# Tuning a minibinder for a haloacid dehalogenase-like hydrolase

The surface this binder covers is a patch of loops, flanked by helices and two strand positions, on a haloacid dehalogenase-like hydrolase from Gammaproteobacteria. It offers nonpolar side chains, accessible backbone and a few charges to a minibinder of 68 residues and four helices.

Target sequence: MLVIFDCDGVLVDSEPLAAAVFSAELARLGLSMSADACYREFHGHSLAYCFDWIERKFDCRLPDAFAAQLSVATDSTFSQQLQAVPGVKAVVEELERRHISYCVASNGGHKKIANSLAITGLARYFSRDKGNCFSVDDVATGKPAPDLFLYAAESMGVPPAFTTVVEDSAAGVRAATSAGMHLFVYDPMENFAAQPDLRKFARMQDLLALLLPRGC

Starting binder: MSLLKEFYEGLSEEEKEEIKEYFKKQPKLRKNAKKFLEKAKERLKKVKDDEELKEILESEIKRYEELL

Structure prediction before any mutation:
């Protein structure tokens, strides 16, 4: 069996922190939008979508350098404040003890993934040297295409039928479904839209019980 | 019994045949699966006092030998 973890919002608690940075950078331009509002409107969307939404909402044009300014502020804040998702380290340690294969697969570049894992103390479990760290840089097409998850499973020597994806995004859900894999959606804030047959959970420590269903 | 053991014991003969055909069509997957099979065998030789881990490794080895 293989467990594929997404990185952002699943291994590293980056999404609320990224939303707070976005809110602060908008405030520097005189645009008032709370961190909670940034999370609700922008989570799971491209920067192009987010910038278009902001320009329409506030009837303005963002500076050409805003994307670069946002990136610098995000990197600085993450280096100081990024934390692992509560409970995920204990889950990964138990997978290791049980000889259950695990990896990370992210639409982020390899450098971004490695930095996030190093800051949060997860690099000892996931790395390119261990052969269990996969990036959009490894494939022609990222999520929502199945290619990244299929590539990860192939590299780990596990067929899709024996692979479970842990995701928090609509793009990741579509990628896992298209790959023919099992799926659990981590939704600690209960913000992911309910769907038939979609298995959600709110606490990372509950993941092992979902992976290892027990009879009496 | 681990999820992995429960999953494989629950497979129909049709599901097993589909997985065998998937391995045949995916030579890089099959090569990598054989590498993990050899690692599982080496780890099994080193297990001393952990019967749960021994049972998991034996079940995983048997399953891959059947499907490869």
């Amino acid at each position: 069996m293989l467990v594929i973890f997404d990185c952002d919002g699943v291994l590293v608690d980056s999404e609320p922190l990224a939303a707070a940075v976005f809110s602060a950078e908008l405030a520097r331009l005189g645009l008032s939008m709370s961190a909670d509002a940034c999370y609700r409107e922008f989570h799971g969307h491209s920067l192009a979508y987010c910038f278009d939404w902001i320009e329409r909402k506030f009837d303005c044009r963002l500076p050409d350098a805003f994307a670069a300014q946002l990136s610098v502020a995000t990197d600085s804040t993450f280096s100081q404040q990024l934390q692992a998702v509560p409970g995920v380290k204990a889950v990964v340690e138990e997978l290791e003890r049980r000889h259950i294969s695990y990896c990370v697969a992210s639409n982020g570049g390899h450098k971004k993934i490695a930095n996030s894992l190093a800051i949060t103390g997860l690099a000892r479990y996931f790395s390119r040297d261990k052969g269990n760290c996969f990036s959009v840089d490894d494939v022609a097409t990222g999520k929502p295409a199945p290619d990244l998850f299929l590539y990860a499973a192939e590299s780990m020597g596990v067929p899709p039928a024996f692979t479970t994806v842990v995701e928090d995004s609509a793009a990741g859900v579509r990628a896992a479904t298209s790959a023919g894999m099992h799926l659990f959606v981590y939704d600690p804030m209960e913000n992911f839209a309910a769907q038939p047959d979609l298995r959600k959970f709110a606490r990372m420590q509950d993941l092992l019980a979902l992976l290892l269903p027990r009879g009496c | 019994m681990s999820l992995l053991k429960e999953f494989y014991e629950g497979l129909s003969e049709e599901e097993k045949e589909e997985i065998k055909e998937y391995f045949k069509k995916q030579p890089k997957l099959r090569k990598n699966a054989k590498k993990f099979l050899e690692k599982a065998k080496e780890r099994l030789k080193k297990v001393k006092d952990d019967e749960e881990l021994k049972e998991i490794l034996e079940s995983e080895i048997k399953r891959y030998e059947e499907l490869l």

All structures and outcomes here come from computational prediction and assessment of the interface, and none is measured.

At the centre lies the target's loop from Gly157 to Phe162. Binder helices 1, 2 and 4 gather around its Phe162, while helix 3 runs along target Glu154 to Pro159. To one side, helices 3 and 4 meet target Arg97, Arg98 and His99. Each mutant is built on and compared with the incumbent, the best design so far.

## Mutant 1

With Tyr8Ile and Phe36Tyr, the design ranks far lower. In the incumbent, Tyr8 rests against target Phe162, and Phe36 against target Met156 and Gly157. The mutant has no reliable placement, so the lost ring at position 8 and the added hydroxyl at 36 both remain suspects.

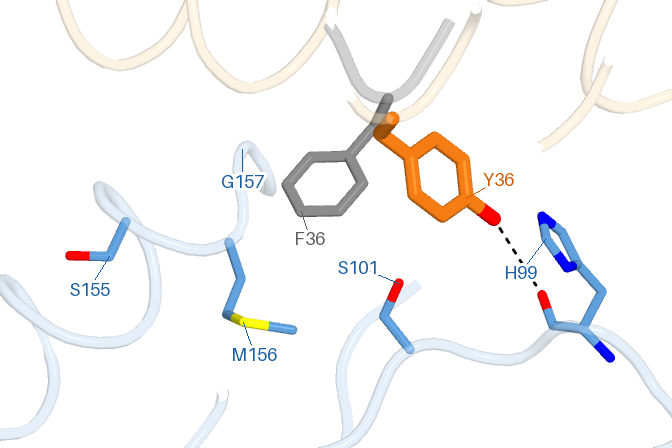
Phe36Tyr is shown near target Ser101, Met156 and Gly157, with the old side chain gray, the new one orange and target residues blue. Each close-up shows one of several predicted models, with close polar atoms joined by dashes; the text goes by what most predictions agree on, which may be fewer bonds.

## Mutant 2

Glu6Trp, Tyr8Thr, Glu52Gln and Ile56Glu send computed binding sharply down. Binder Glu52 normally forms salt bridges with target Arg97 and Arg98, and Ile56 leans on the latter. Neutralizing one and charging the other may disturb this patch, but with four changes and no dependable model of the complex, the cause stays open.

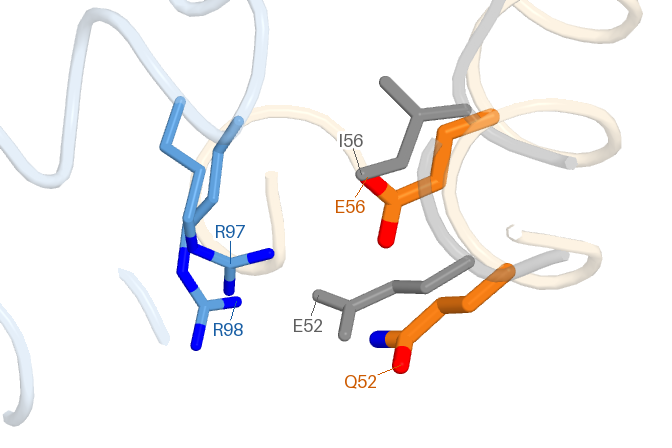
Glu52Gln and Ile56Glu are overlaid on the incumbent's pose beside target Arg97 and Arg98.

## Mutant 3

The mutant carrying Phe7Ile and Leu29Phe is predicted to bind much more weakly. The incumbent's Phe7 touches target Phe162, and its Leu29 nestles among target Glu154, Gly157, Val158 and Pro159. A rigid ring may not fit that niche, although the new arrangement is too uncertain to confirm this.

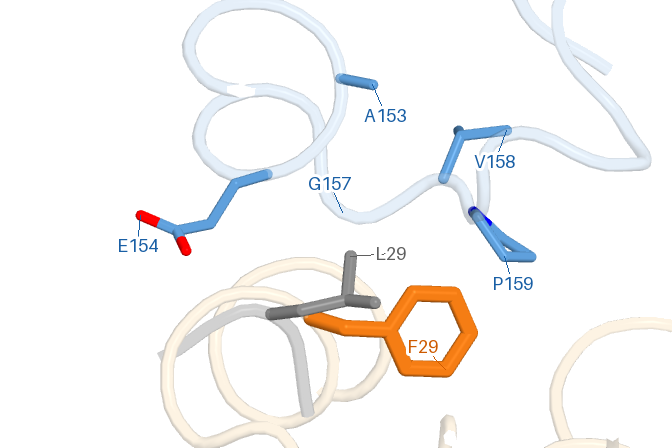
Leu29Phe is superimposed on the incumbent's pose near target Glu154 and Gly157 to Pro159.

## Mutant 4

Leu4Phe and Leu53Phe together rank far lower. Binder Leu4 lies against target Met1, whereas Leu53 only grazes target Arg97 to His99. Both changes add bulk, but no trustworthy pose emerges to show whether crowding matters.

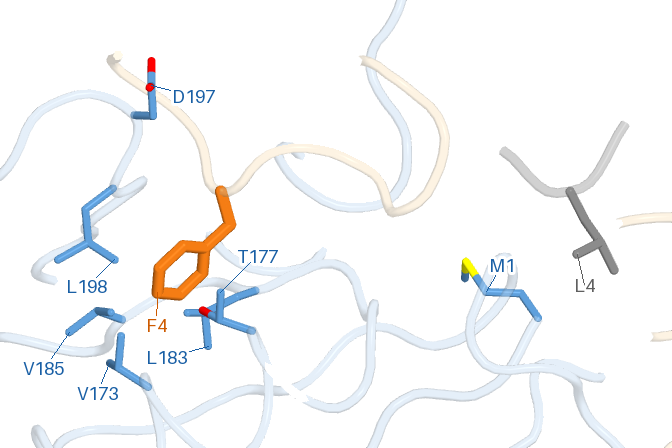
Leu4Phe is laid onto the incumbent's pose, with target Met1, Leu183 and Val185 drawn.

## Mutant 5

After Leu3Ile and Tyr8Thr, the modelled interface deteriorates severely. These helix 1 positions ordinarily cover nonpolar target residues, Leu3 meeting Met1 and Leu212, and Tyr8 meeting Phe162. The mutant's position is unresolved, though small, polar threonine seems a poor substitute for an aromatic ring.

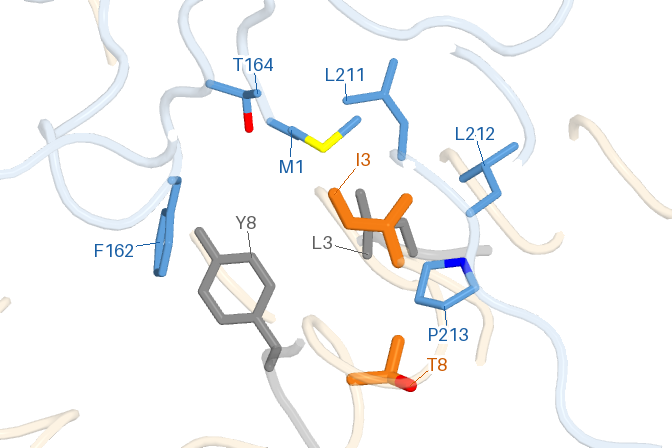
Leu3Ile and Tyr8Thr are overlaid on the incumbent's pose near target Met1, Phe162 and Leu212.

## Mutant 6

Pairing Leu3Ile with Arg63Phe lowers computed binding greatly. The first change reshapes a side chain that touches target Met1 and Leu212, and the second replaces a helix 4 arginine with no consistent target partner. These contacts do not explain why the binder loses its well-defined pose.

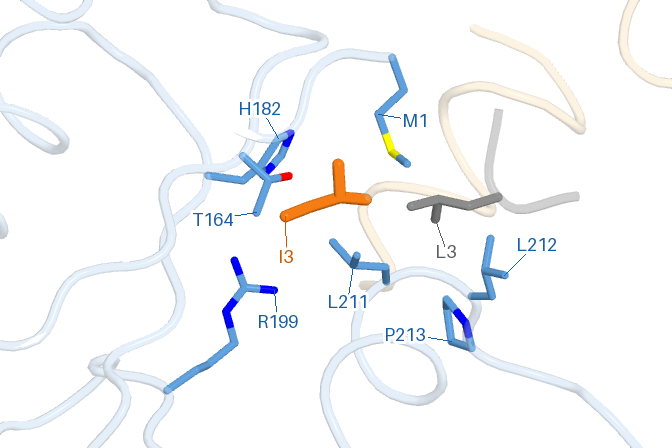
Leu3Ile is set into the incumbent's pose beside target Met1, Leu211 and Leu212.

## Mutant 7

Leu11Ile and Arg43Leu put the design far below the incumbent. Binder Leu11, in a loop, adjoins target Phe162, while Arg43 on helix 3 hydrogen-bonds to target His99. Leucine's side chain cannot make that bond, which may help explain why the mutant finds no convincing placement.

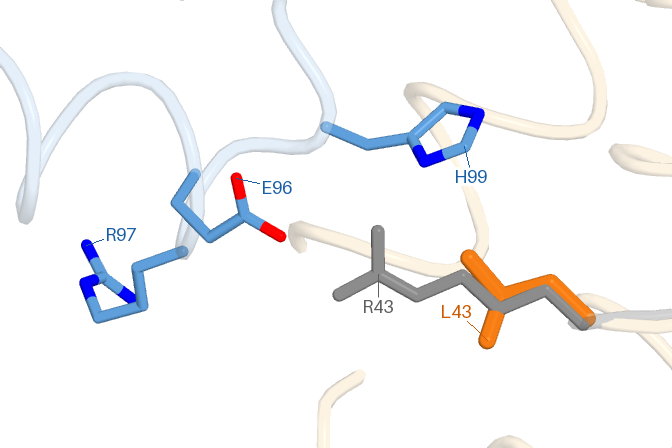
Arg43Leu is superimposed on the incumbent's pose near target Glu96, Arg97 and His99.

## Mutant 8

Much weaker binding is predicted for Leu3Ile with Leu11His. Both original leucines make nonpolar contacts, and a more polar histidine may suit target Phe162 poorly. The new contacts cannot be read reliably, and the starting design remains the incumbent.

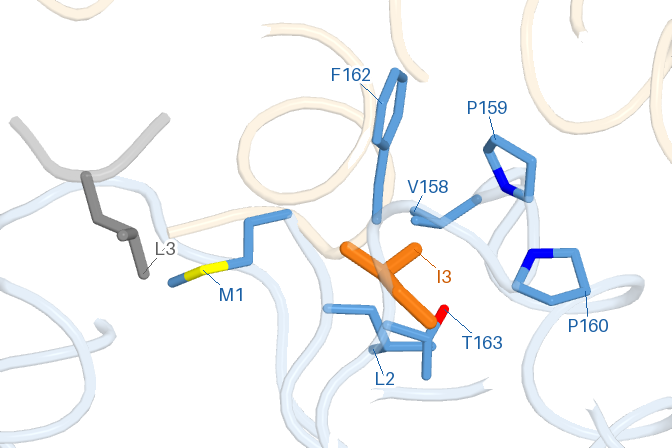
Leu3Ile is laid onto the incumbent's pose, with target Met1, Pro159 and Phe162 drawn.

## Mutant 9

With Phe23Met and Phe36Arg, the modelled interface improves. On helix 2, Met23 keeps the contact with target Pro159. Where Phe36 simply lay against the target, Arg36 hydrogen-bonds to target Ser101 and the Met156 backbone while touching Val158. Binder Ile19 also gains target Pro159 and Ala161, though Ala33 leaves target Gly157.

Arginine's long stem and hydrogen-donating tip plausibly suit this partly polar site, but its effect is not separated from that of Met23. Both changes carry forward.

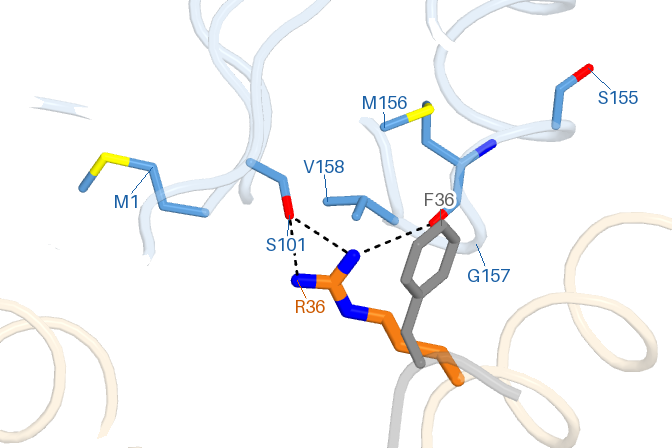
Phe36Arg is shown with target Ser101, Met156 and Val158.

## Mutant 10

Computed binding falls steeply with Ile19Val, Met23Ile, Lys28His and Tyr64Arg. The incumbent's Ile19 and Met23 cover the target's central loop, its Lys28 meets target Glu154, and its Tyr64 hydrogen-bonds to the backbone of target Gly157. Disturbing these neighbouring supports together may be why no credible pose remains.

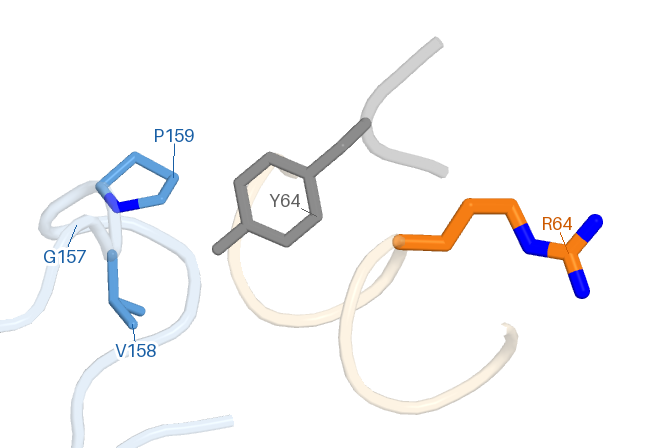
Tyr64Arg is overlaid on the incumbent's pose beside target Gly157, Val158 and Pro159.

## Mutant 11

The combination of Leu3Ile, Arg36Gln, Arg43Trp and Tyr64Phe ranks far lower. Some packing is gained, with Ile3 against target Met1 and Leu211, and Trp43 against target His99. However, Gln36 and Phe64 only skim the surface, and the hydrogen bonds to target Ser101, Met156 and Gly157 disappear. This suggests that the added packing cannot replace polar anchoring at the centre.

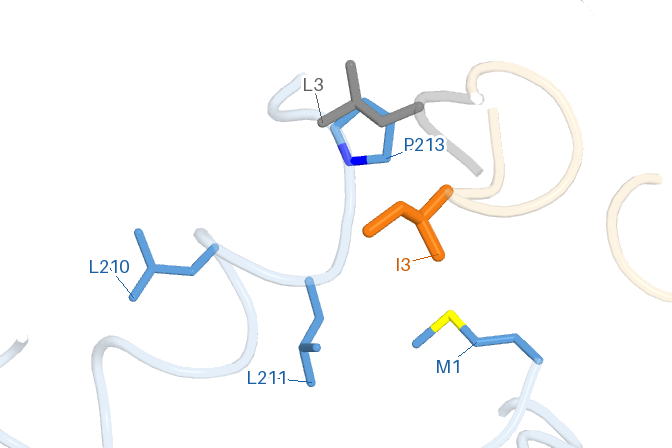
Leu3Ile appears near target Met1 and Leu211, with the old binder laid onto the new pose.

## Mutant 12

Met1Gln and Arg36Asn yield a design predicted to bind more tightly. Binder position 1 has no lasting target contact before or after. Asn36 gives up target Ser101 but hydrogen-bonds to the backbone of both Met156 and Gly157, so a short amide can apparently serve here too.

Elsewhere, binder Arg43 gains bonds to the backbone of target Glu96 and Arg97, and binder Ile56 meets target Arg98, which may also contribute. This mutant becomes the incumbent.

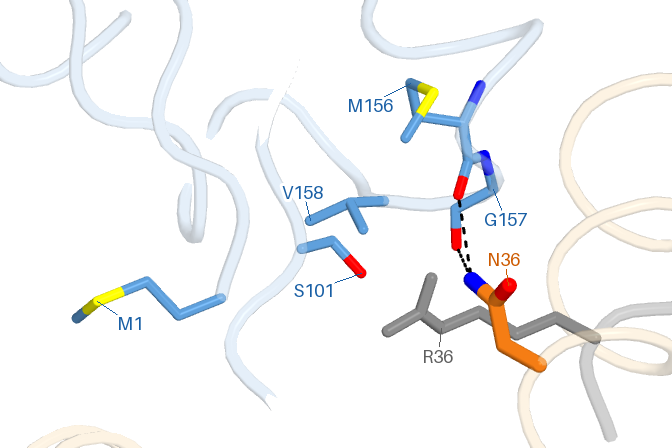
Arg36Asn is shown beside target Ser101, Met156 and Gly157.

## Mutant 13

With Phe7Met, Met23Phe, Asn36Arg and Arg63Ile, computed binding goes up. Flexible Met7 keeps target Phe162 and trades Ala161 and His182 for target Met1. Phe23 stays on target Pro159, and Arg36 restores the bond to target Ser101 while retaining the one to the Met156 backbone. Position 63 already touches target Phe162 in the incumbent, and isoleucine may give that ring a more suitable, uncharged neighbour.

Binder Leu3 replaces Leu4 against target Met1, and binder Leu53 and Ile56 settle against target His99, although bonds to the backbone of target Ser155 and Glu96 are lost. No single change can take the credit, and all four carry forward.

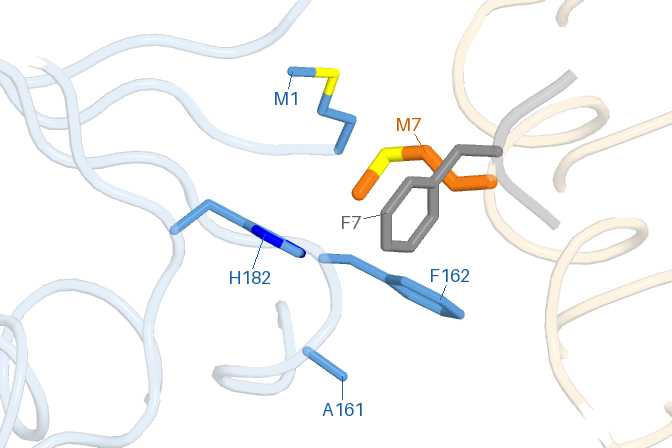
Phe7Met is shown with target Met1, Ala161, Phe162 and His182.

## Mutant 14

Glu52Asp and Leu53Tyr leave the ranking essentially unchanged. The shorter Asp52 loses the salt bridge to target Arg97, while Tyr53 maintains contact with target His99. Either the bridge matters little here or tyrosine compensates for it. The incumbent stays.

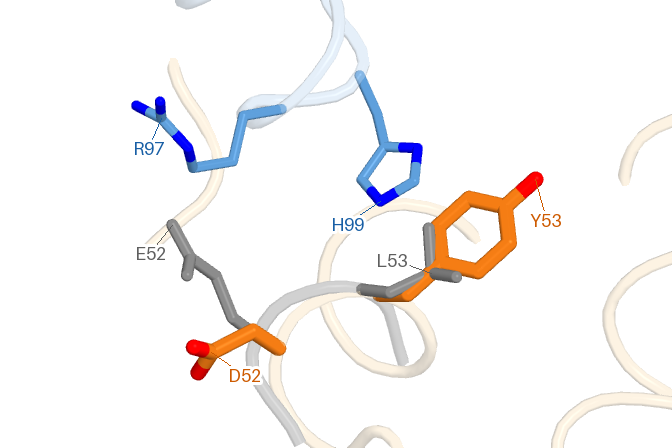
Leu53Tyr and Glu52Asp appear beside target Arg97 and His99.

## Mutant 15

Computed binding holds about level with Leu4Phe and Ile56Val. Phe4 adds target Met1 to its contact with Phe162, and Val56 still reaches target His99. Binder Tyr8 gains a contact while Met7, Leu11 and Ile19 give up some packing, suggesting a redistribution with no net benefit. Neither change is kept.

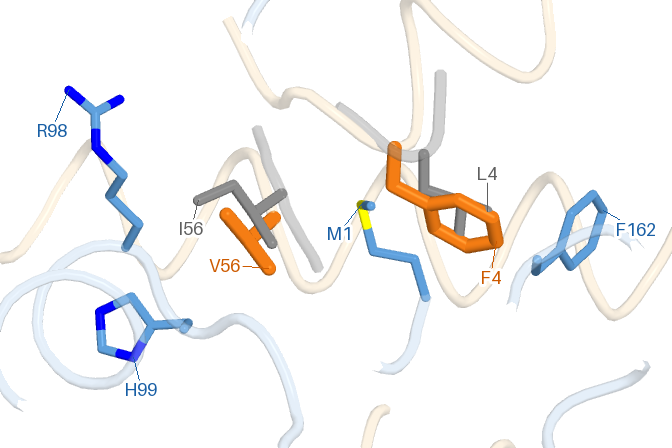
Leu4Phe and Ile56Val are shown with target Met1, Arg98, His99 and Phe162.

## Mutant 16

Lys28Asn and Leu53His make no clear difference to the modelled interface. Asn28 still meets target Glu154 and His53 still meets target His99, so neither contact seems to demand the original chemistry. The incumbent is retained.

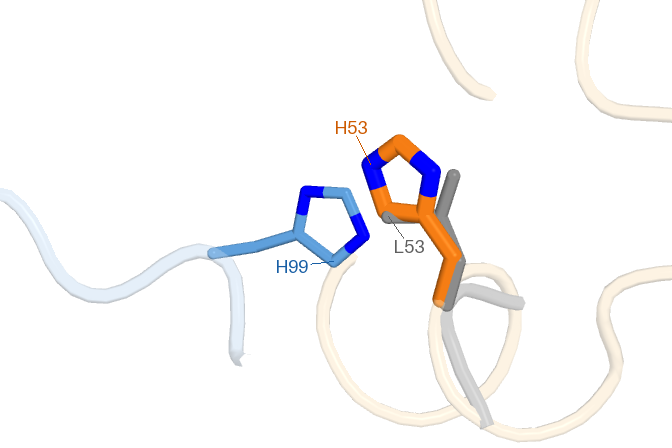
Leu53His is shown next to target His99.

## Mutant 17

The mutant with Leu3Ile and Leu53Phe ranks about even with the incumbent and does not replace it. Ile3 preserves the contacts with target Met1, Leu211 and Leu212, and Phe53 the one with target His99. Both changes appeared earlier in mutants that ranked far lower, so those losses probably depended on the accompanying changes or the surrounding sequence.

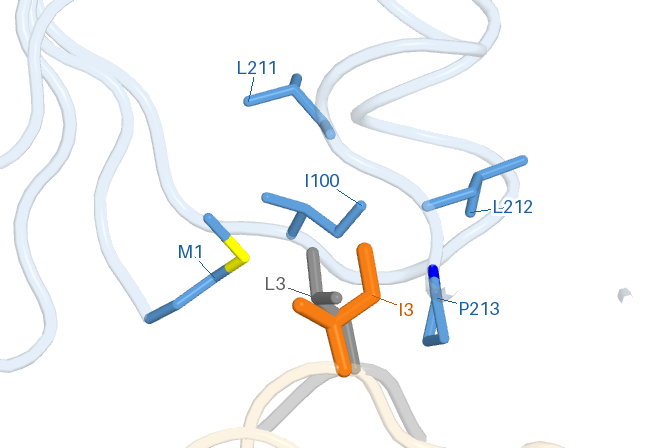
Leu3Ile appears among target Met1, Leu211 and Leu212.

## The resulting design

Mutant 13 is the best overall, ranking far above the start with a confidently predicted interface. Its net changes are Met1Gln, Phe7Met, Phe36Arg and Arg63Ile.

Final binder: QSLLKEMYEGLSEEEKEEIKEYFKKQPKLRKNAKKRLEKAKERLKKVKDDEELKEILESEIKIYEELL

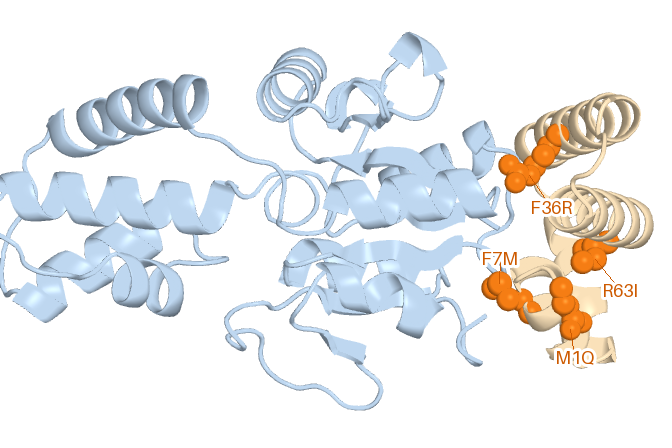
The whole final complex shows the target in pale blue and the binder in pale orange, with side chains that differ from the start as orange spheres.

## What this target wants from a binder

The predictions favor a nonpolar cradle for target Phe162, built from binder Leu4, Met7, Leu11, Ile19, Ile63 and Leu67. Binder Tyr22, Leu29 and phenylalanine or methionine at 23 extend that cover over target Pro159 and Pro160.

Beside it, they favor hydrogen-bond donors that reach the target's backbone at Met156 and Gly157: arginine or asparagine at binder position 36, and tyrosine at 64. Geometry seems to matter as well as polarity, since glutamine at 36 makes no such bond in the one mutant that carries it.

Near target His99, binder Arg43 supplies a hydrogen bond, while position 53 accepts leucine, tyrosine, histidine or phenylalanine in the final setting. Positions 3, 4, 28, 52 and 56 also allow some variation there.

The predictions argue against removing the donors at 36 and 64 together. More tentatively, because these changes never come alone, they discourage enlarging Leu29, shrinking Tyr8, and replacing Leu11 or Arg43.